Designing a minibinder against a uracil-DNA glycosylase

A protein surface crowded with lysine and arginine poses an awkward chemical problem. These side chains offer charge to pair with, but they are flexible and well hydrated, and a binder has to compete with water for them. The site considered here, on the G/U mismatch-specific uracil-DNA glycosylase from Sulfurimonas, mixes such residues with aromatic and small polar ones, largely on loops.

The target sequence is: MRVKHKLLKEYPLQGRKTLIIGTFNPDVACNDAEFFYGRAKNFFWRLLPEVFGKESLKGDVQKQKEFLMQHDIELSDLILSVEMSEKDICSYGDDKLKEVIEWNTPNILKTLSKGKTKEVYFTRKSFDKNVQNIRDEIYKIKEFCDKNGIKFGFLPTPSRFYSEKKLQEWRSAFN

The starting design, a 64-residue minibinder, is: MTLPIRVVSNPKEREETAKAVVEAVAPYVSDQPELLKELLEFLLEEFDEDSDEPQTVNFEVEVD

A model of the two together, with the target as the first chain:
Amino acid sequence: MRVKHKLLKEYPLQGRKTLIIGTFNPDVACNDAEFFYGRAKNFFWRLLPEVFGKESLKGDVQKQKEFLMQHDIELSDLILSVEMSEKDICSYGDDKLKEVIEWNTPNILKTLSKGKTKEVYFTRKSFDKNVQNIRDEIYKIKEFCDKNGIKFGFLPTPSRFYSEKKLQEWRSAFN
Amino acid sequence: MTLPIRVVSNPKEREETAKAVVEAVAPYVSDQPELLKELLEFLLEEFDEDSDEPQTVNFEVEVD
Repeated sequence: MRVKHKLLKEYPLQGRKTLIIGTFNPDVACNDAEFFYGRAKNFFWRLLPEVFGKESLKGDVQKQKEFLMQHDIELSDLILSVEMSEKDICSYGDDKLKEVIEWNTPNILKTLSKGKTKEVYFTRKSFDKNVQNIRDEIYKIKEFCDKNGIKFGFLPTPSRFYSEKKLQEWRSAFN
Repeated sequence: MTLPIRVVSNPKEREETAKAVVEAVAPYVSDQPELLKELLEFLLEEFDEDSDEPQTVNFEVEVD
């Protein structure tokens, strides 16, 4: 079945100073996230505010949006739509995103071409053979950044667990 | 609900401790293999194997 991104139509790229790219946010019934990184097992809305010396914004979408605007940050993902089997639509594993129908890469590169974005981050650092397509796609964006003097960094995933080491890696990347 | 976890171990026993912690955490995170693998790798990296003193490692997981 074709699964579309839940949020990107509502939140188009504007060319803010900082762009943080994730992988996907499926528009399916089991995904009740109201905003990017809104699932319970995601620590994005603790890690990112802590980089700026602020308390967690987990669960508070309005303050999350205000924070992004205040720091000139915008969020996006690599995938607009993907073909998935019914058994996989609620698994949330990047390794299930093999049959991408539409990449968001053209929209991202068009936005970066406007020359307003100064730094780009991707919320995944490690890649194995099961996510080769995602690695190949984010490297197109990294190559564009490198050629155009845009800072590009990989972040350890904000999902799964939180640690002080992960926070220090996030702080280091944003420095 | 976020569950804070504090591990205190002699670094010379770091592999045994890391495996025991991962096994203890697994039921609370529904045995997610990607989480457990990354947690094991994290714990093995955090212990300084050259130290003779007990070390403390802290992390947090979201349960249910």

All structures and changes in binding described here are computational predictions, with no measurement to confirm them. Each design applies script-chosen substitutions to the running best, initially the starting design, and is compared with it.

Problem: What does E60F do? The binder's E60, on its second strand, forms a salt bridge with target R46 and lies against target Y162, sharing a backbone hydrogen bond with it.

Solution: The design is about level in silico and is not kept. F60 preserves the backbone bond and rests against target F43, R46 and Y162, so new nonpolar contact may offset the lost salt bridge.

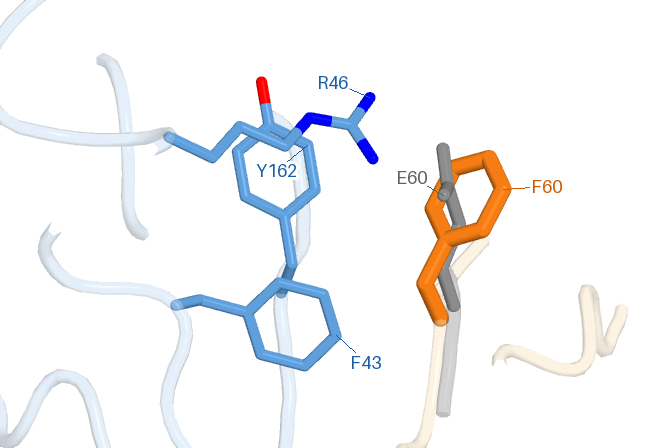
E60F, with the old side chain in gray, the new one in orange and target F43, R46 and Y162 in blue. Here and below, any dashes link polar atoms that lie close in one sampled model; a bond that most other predictions lack is treated as absent in the text.

Problem: How do E45K, E46Q and E60Y fare together? E45 and E46, on the binder's second helix, both pair with target K165, while E60 pairs with target R46.

Solution: This design underperforms heavily in silico, with no reliable placement on the target. Removing acids that face basic residues is a plausible cause, though the blame cannot be divided.

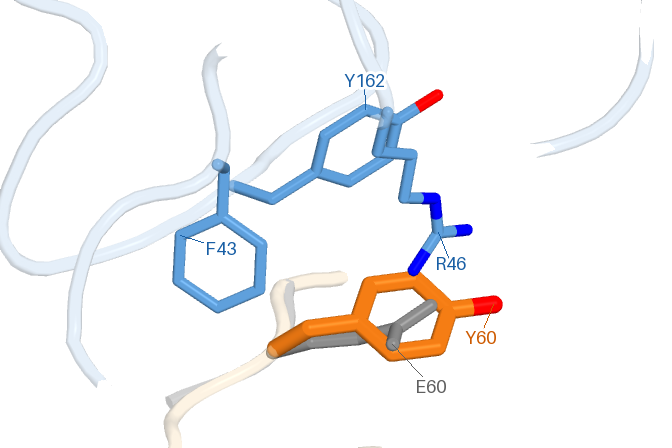
E60Y with target F43, R46 and Y162.

Problem: What about E45L with E60P? Binder E45 bridges to target K165, and the backbone of E60 bonds to target Y162.

Solution: The pair underperforms by a wide margin in silico, and its binding mode is uncertain. Proline lacks an amide hydrogen and tends to disrupt strands, but the leucine could also contribute.

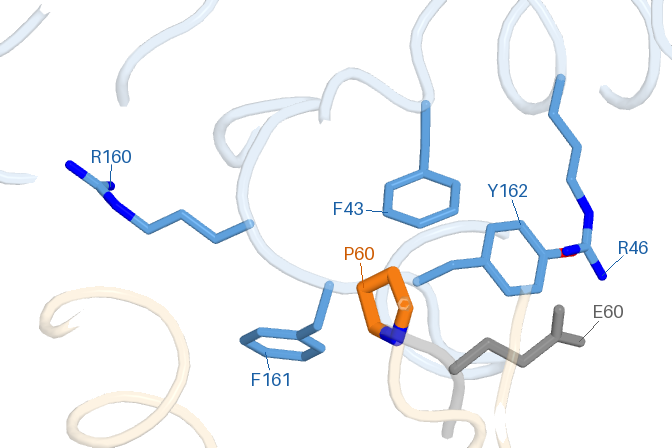
E60P laid onto the earlier design's pose, with target F43, R46, R160, F161 and Y162.

Problem: What follows from E46S and E60R? The original glutamates pair with target K165 and R46, respectively.

Solution: In silico the design underperforms badly, yielding no trustworthy complex. Arginine may be repelled by target R46, and serine may be too short to stand in for glutamate.

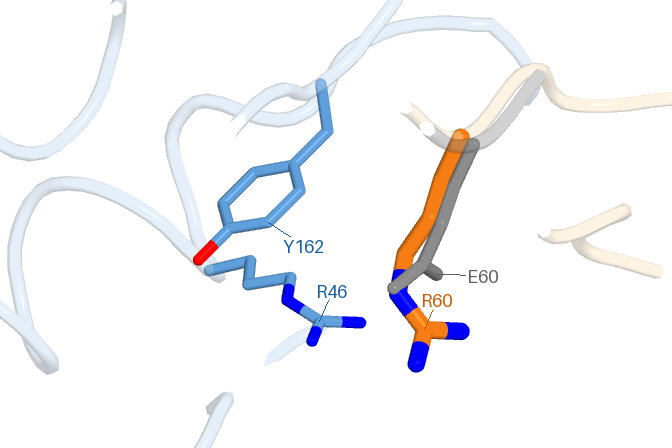
E60R with target R46 and Y162.

Problem: What is the effect of F42A with P54L? Binder F42, on the second helix, touches target F161, S163 and K165; P54, in a loop, has no lasting target contact.

Solution: The design roughly ties in silico, leaving the running best unchanged. A42 still touches target F161, and L54 makes no regular contact. Binder F59 now meets F161 and binder D31 pairs with target K41, perhaps compensating for the missing ring.

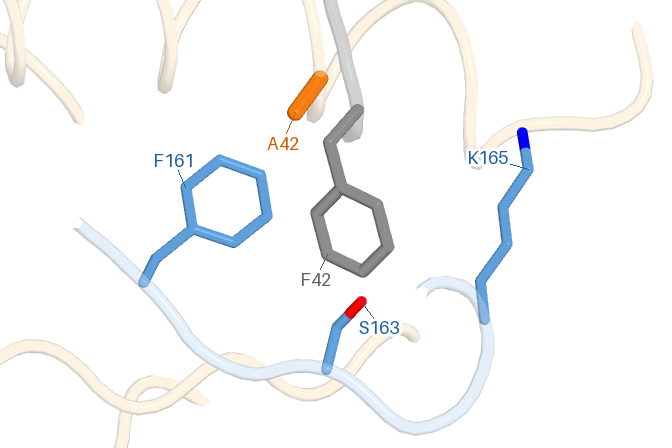
F42A with target F161, S163 and K165.

Problem: How does E46K fare alone? Binder E46 lies along target K165 and forms a salt bridge with it.

Solution: It underperforms in silico, and no dependable pose emerges. A lysine facing another lysine probably turns attraction into repulsion.

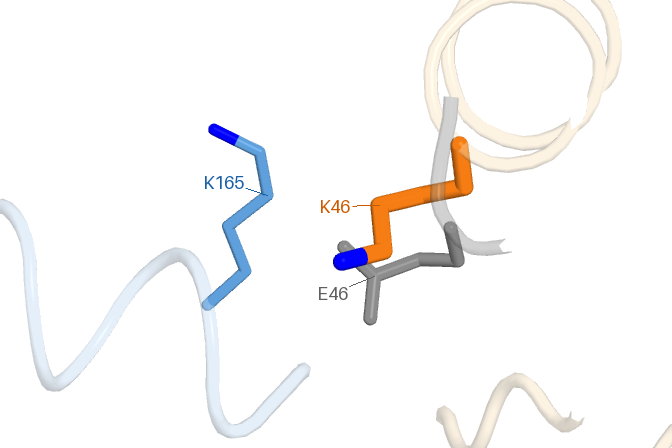
E46K with target K165.

Problem: What do L35D and V61N do? L35, on the binder's second helix, leans on target R160, while V61, on the second strand, only grazes target F43, R160 and F161.

Solution: Together they underperform severely in silico, leaving the binder's position unresolved. Aspartate might seem a natural partner for arginine, but these positions may need nonpolar side chains, for the interface or for the fold.

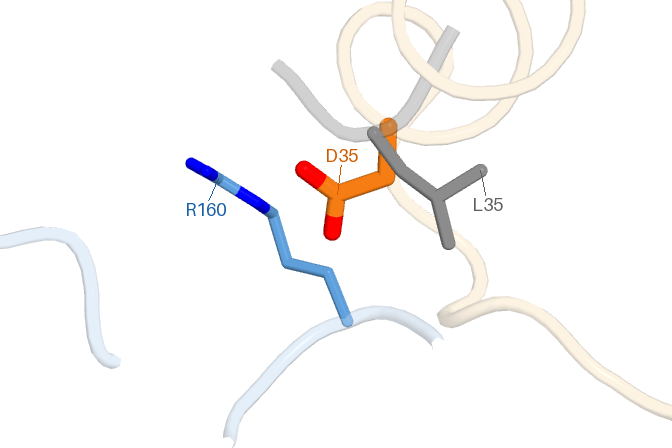
L35D with target R160.

Problem: What comes of L3F with E62R? L3, on the binder's first strand, has no persistent target contact. E62, on the second, touches target A40 and K41 and pairs with target K58.

Solution: The design outperforms in silico and becomes the running best. F3 makes no steady contact, while R62 lies against target K41, F43 and K58, bonds to the backbone of target N42 and gains backbone hydrogen bonding with target R160. These contacts may outweigh the like charge of K58, although neither substitution is tested alone.

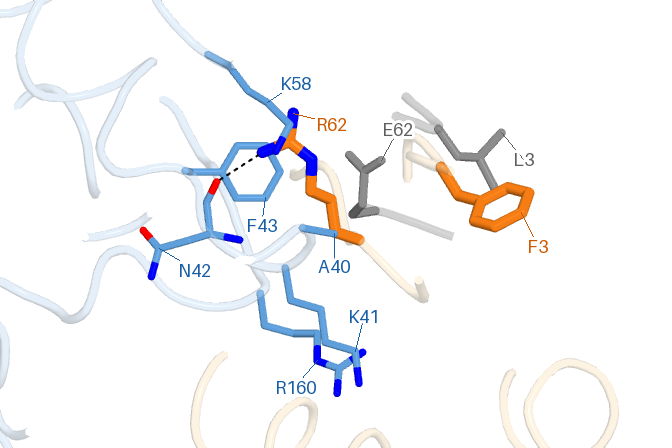
E62R and L3F, with target A40, K41, N42, F43, K58 and R160.

Problem: What happens with E46A? In the running best, binder E46 hydrogen bonds to target S163, lies against target K165 and has a backbone-mediated bond to it.

Solution: E46A underperforms sharply in silico, and the complex cannot be modelled with confidence. Since no opposing charge is introduced, the glutamate's own reach and hydrogen bonding appear to matter.

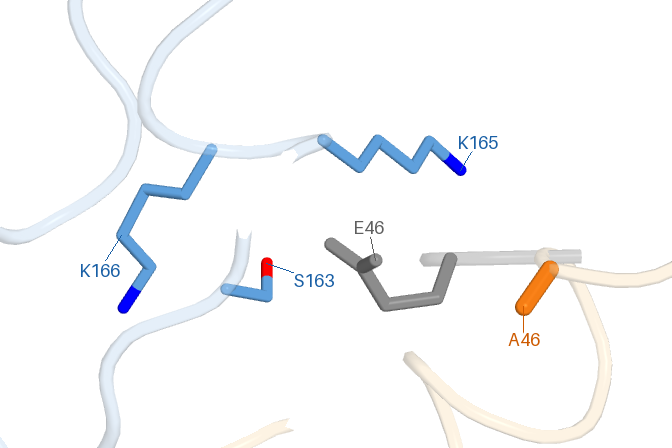
E46A with target S163, K165 and K166.

Problem: How do L39F, E45K and F59Y combine? Binder L39, on the second helix, and F59, on the second strand, both touch target F161; E45 hydrogen bonds with target S126 and K165.

Solution: The combination greatly underperforms in silico, without a convincing bound arrangement. Crowding around F161 and a new positive charge near target lysines are both possible causes.

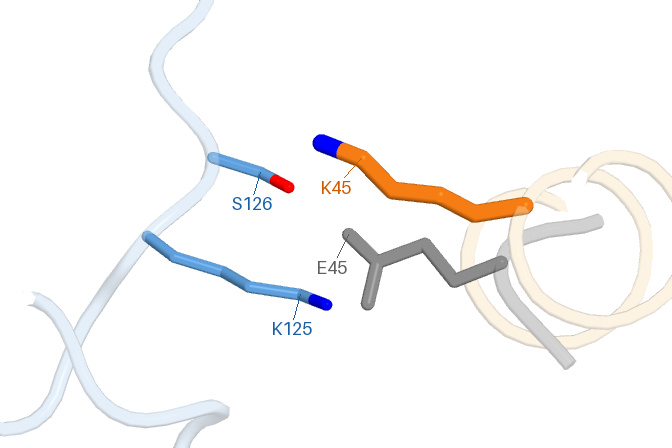
E45K laid onto the earlier design's pose, with target K125 and S126.

Problem: What do T2I, F47L and R62Y bring? Binder T2, on the first strand, brushes target F43, and F47, in a loop, brushes target K165. R62 contacts target K41, N42, F43, K58 and R160.

Solution: This set outperforms in silico, and all three substitutions carry forward. I2 settles against target F43, while L47 has no stable contact. Y62 keeps the backbone bonding with target R160 and lies against target K41, N42, F43 and R160. Better nonpolar contact and relief from repulsion by K58 may both help, but the credit cannot be separated.

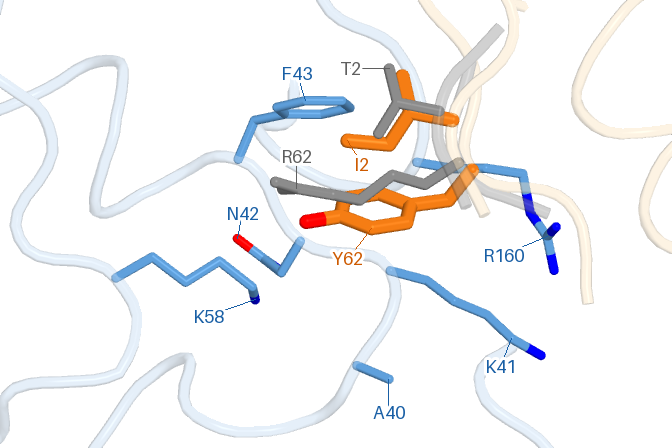
R62Y and T2I, with target A40, K41, N42, F43, K58 and R160.

Problem: What results from K37R with Y62E? K37, on the binder's second helix, pairs with target D95; Y62 covers target K41 to F43 and bonds with target R160.

Solution: The design underperforms in silico and is set aside. R37 loses the salt bridge despite keeping the charge. E62 touches target A40 and K41 but gives up F43 and R160. Either loss could account for the decline.

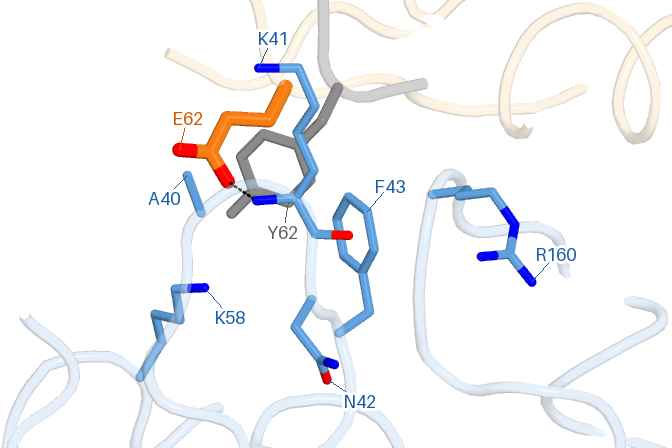
Y62E with target A40, K41, N42, F43, K58 and R160.

Problem: What does P33E change? P33 sits in the binder's second helix and has no sustained contact with the target.

Solution: It outperforms by a large margin in silico and becomes the running best. E33 makes no steady contact either, so direct interactions do not explain the gain. Elsewhere, binder E34 pairs with target R160, binder L35 reaches target F161 and binder E41 pairs with target R124. Replacing proline may let the helix seat differently, and added negative charge may suit this basic site.

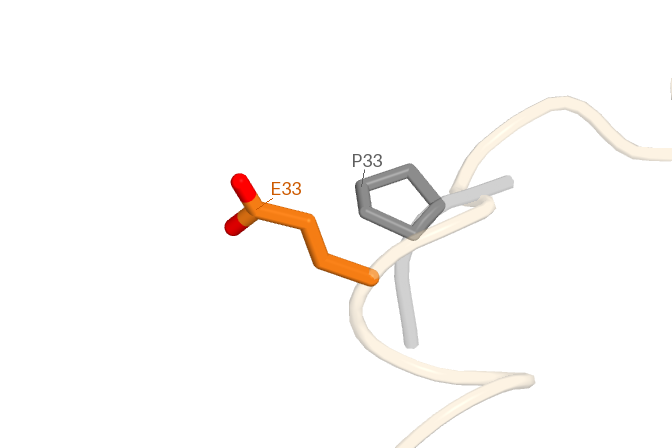
P33E, with no target residue close enough to be drawn.

Problem: How do L35Q, E38Q and V63G fare? Binder L35 and E38 both rest on target R160 and F161, with E38 also forming a salt bridge to R160. V63, on the second strand, skims target K41 and R160.

Solution: In silico, the trio underperforms by a long way. Q35 hydrogen bonds to target R160 but leaves F161, Q38 only grazes both, and G63 scarcely meets target K41. Binder E34 also loses its salt bridge to R160. Neutral amides seem poor replacements here, though glycine may loosen the strand too.

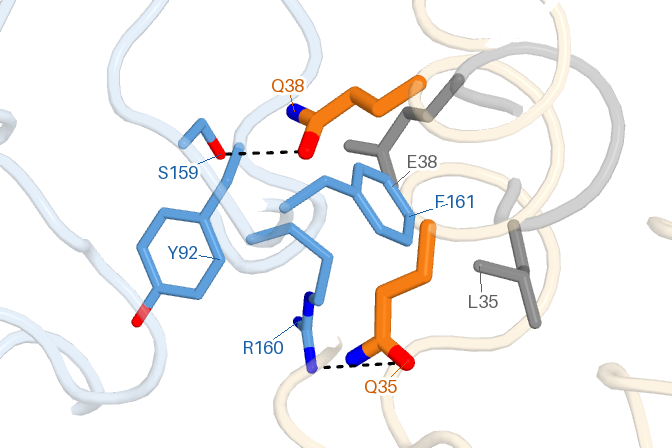
E38Q and L35Q, with target Y92, S159, R160 and F161.

Problem: What is the effect of E46D? Binder E46 hydrogen bonds to target S163 and lies against target K165.

Solution: The design underperforms steeply in silico. D46 shows only a backbone-mediated bond to K165, and the bridge between binder E34 and target R160 disappears. Aspartate has the same charge but is one carbon shorter, which suggests that reach matters.

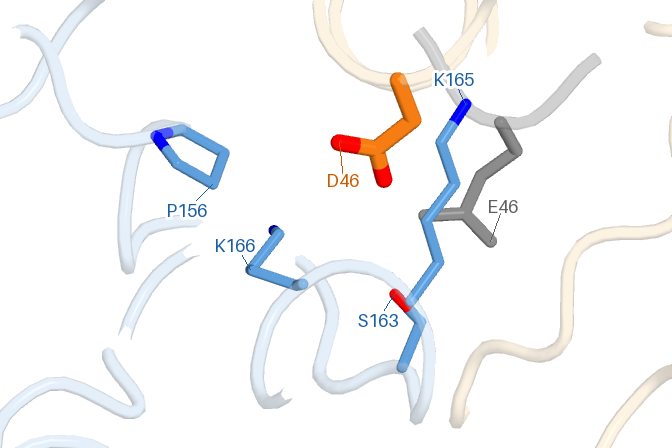
E46D with target P156, S163, K165 and K166.

Problem: What do F42N, E45R and V61A do together? Binder F42 touches target F161, S163 and K166; E45 contacts target K125, S126 and K165; V61 rests on target F161.

Solution: They underperform drastically in silico, with no credible docked structure. Since the earlier F42A design holds level, losing the ring is an incomplete explanation. The polar asparagine, the charge reversal or the trimmed valine could each contribute.

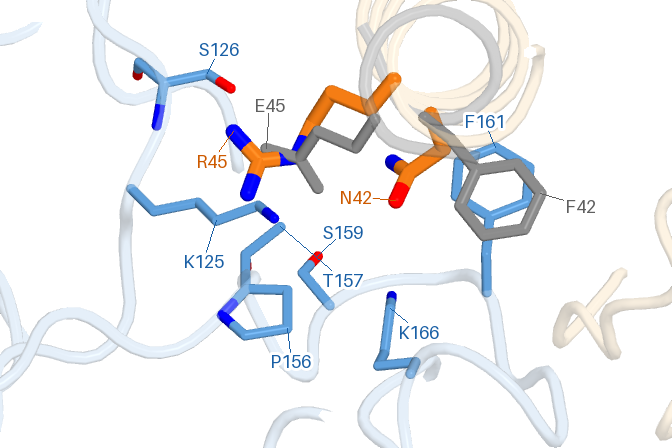
E45R and F42N laid onto the earlier design's pose, with target K125, S126, P156, T157, S159, F161 and K166.

Problem: What happens with L35A? Binder L35 lies against target R160 and F161.

Solution: L35A strongly underperforms in silico. A35 touches only R160, and the binder shifts, breaking the salt bridges from its E34 and E38 to target R160 and from its K37 to target D95. The leucine's bulk probably holds the helix where those pairs can form.

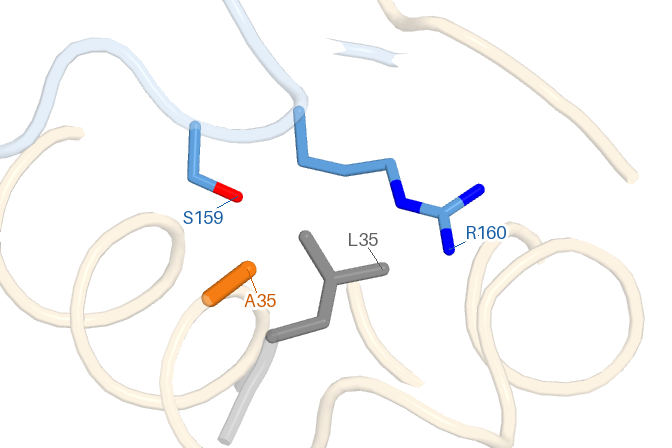
L35A with target S159 and R160, the old binder laid onto the new pose.

The best design overall is the one produced by P33E, which carries T2I, L3F, P33E, F47L and E62Y relative to the start. It far outperforms the starting design in silico and has a confidently predicted interface.

Its sequence is: MIFPIRVVSNPKEREETAKAVVEAVAPYVSDQEELLKELLEFLLEELDEDSDEPQTVNFEVYVD

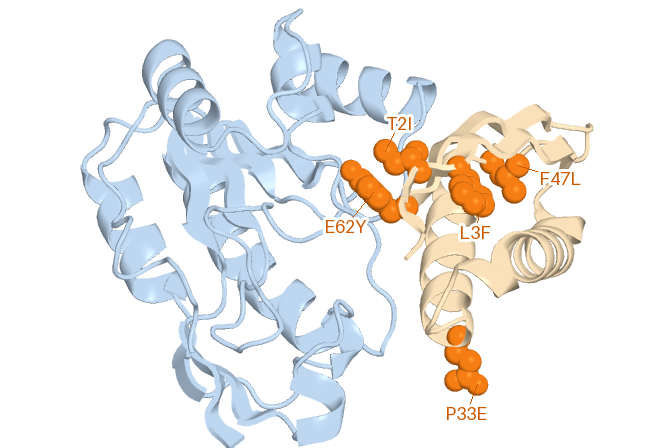
The final complex, with the target in pale blue, the binder in pale orange and side chains that differ from the start as orange spheres.

The predictions favor a nonpolar cluster around target F161, ringed by acids. Binder L35, L39, F42, F59 and V61 form that cluster. Leucine at 35 has the most direct support, whereas position 42 tolerates alanine in one design. Around them, binder E34 and E38 pair with target R160, E41 pairs with target R124, and E45 and E46 hydrogen bond to target S126 and S163. Position 46 favors glutamate specifically, and binder K37 supplies a positive partner for target D95.

Along the strands, the predictions favor backbone hydrogen bonds from binder positions 60 and 62 to target Y162 and R160. Glutamate or phenylalanine serves at 60, and the best design covers target F43 with Y62 and I2. Away from direct contact, glutamate is strongly favored over proline at 33. The changes to avoid are shortening, neutralizing or reversing binder E46 and shrinking L35. On weaker evidence from combined substitutions, the predictions also disfavor positive charge at 45 or 60, proline at 60 and polar side chains in the cluster around target F161.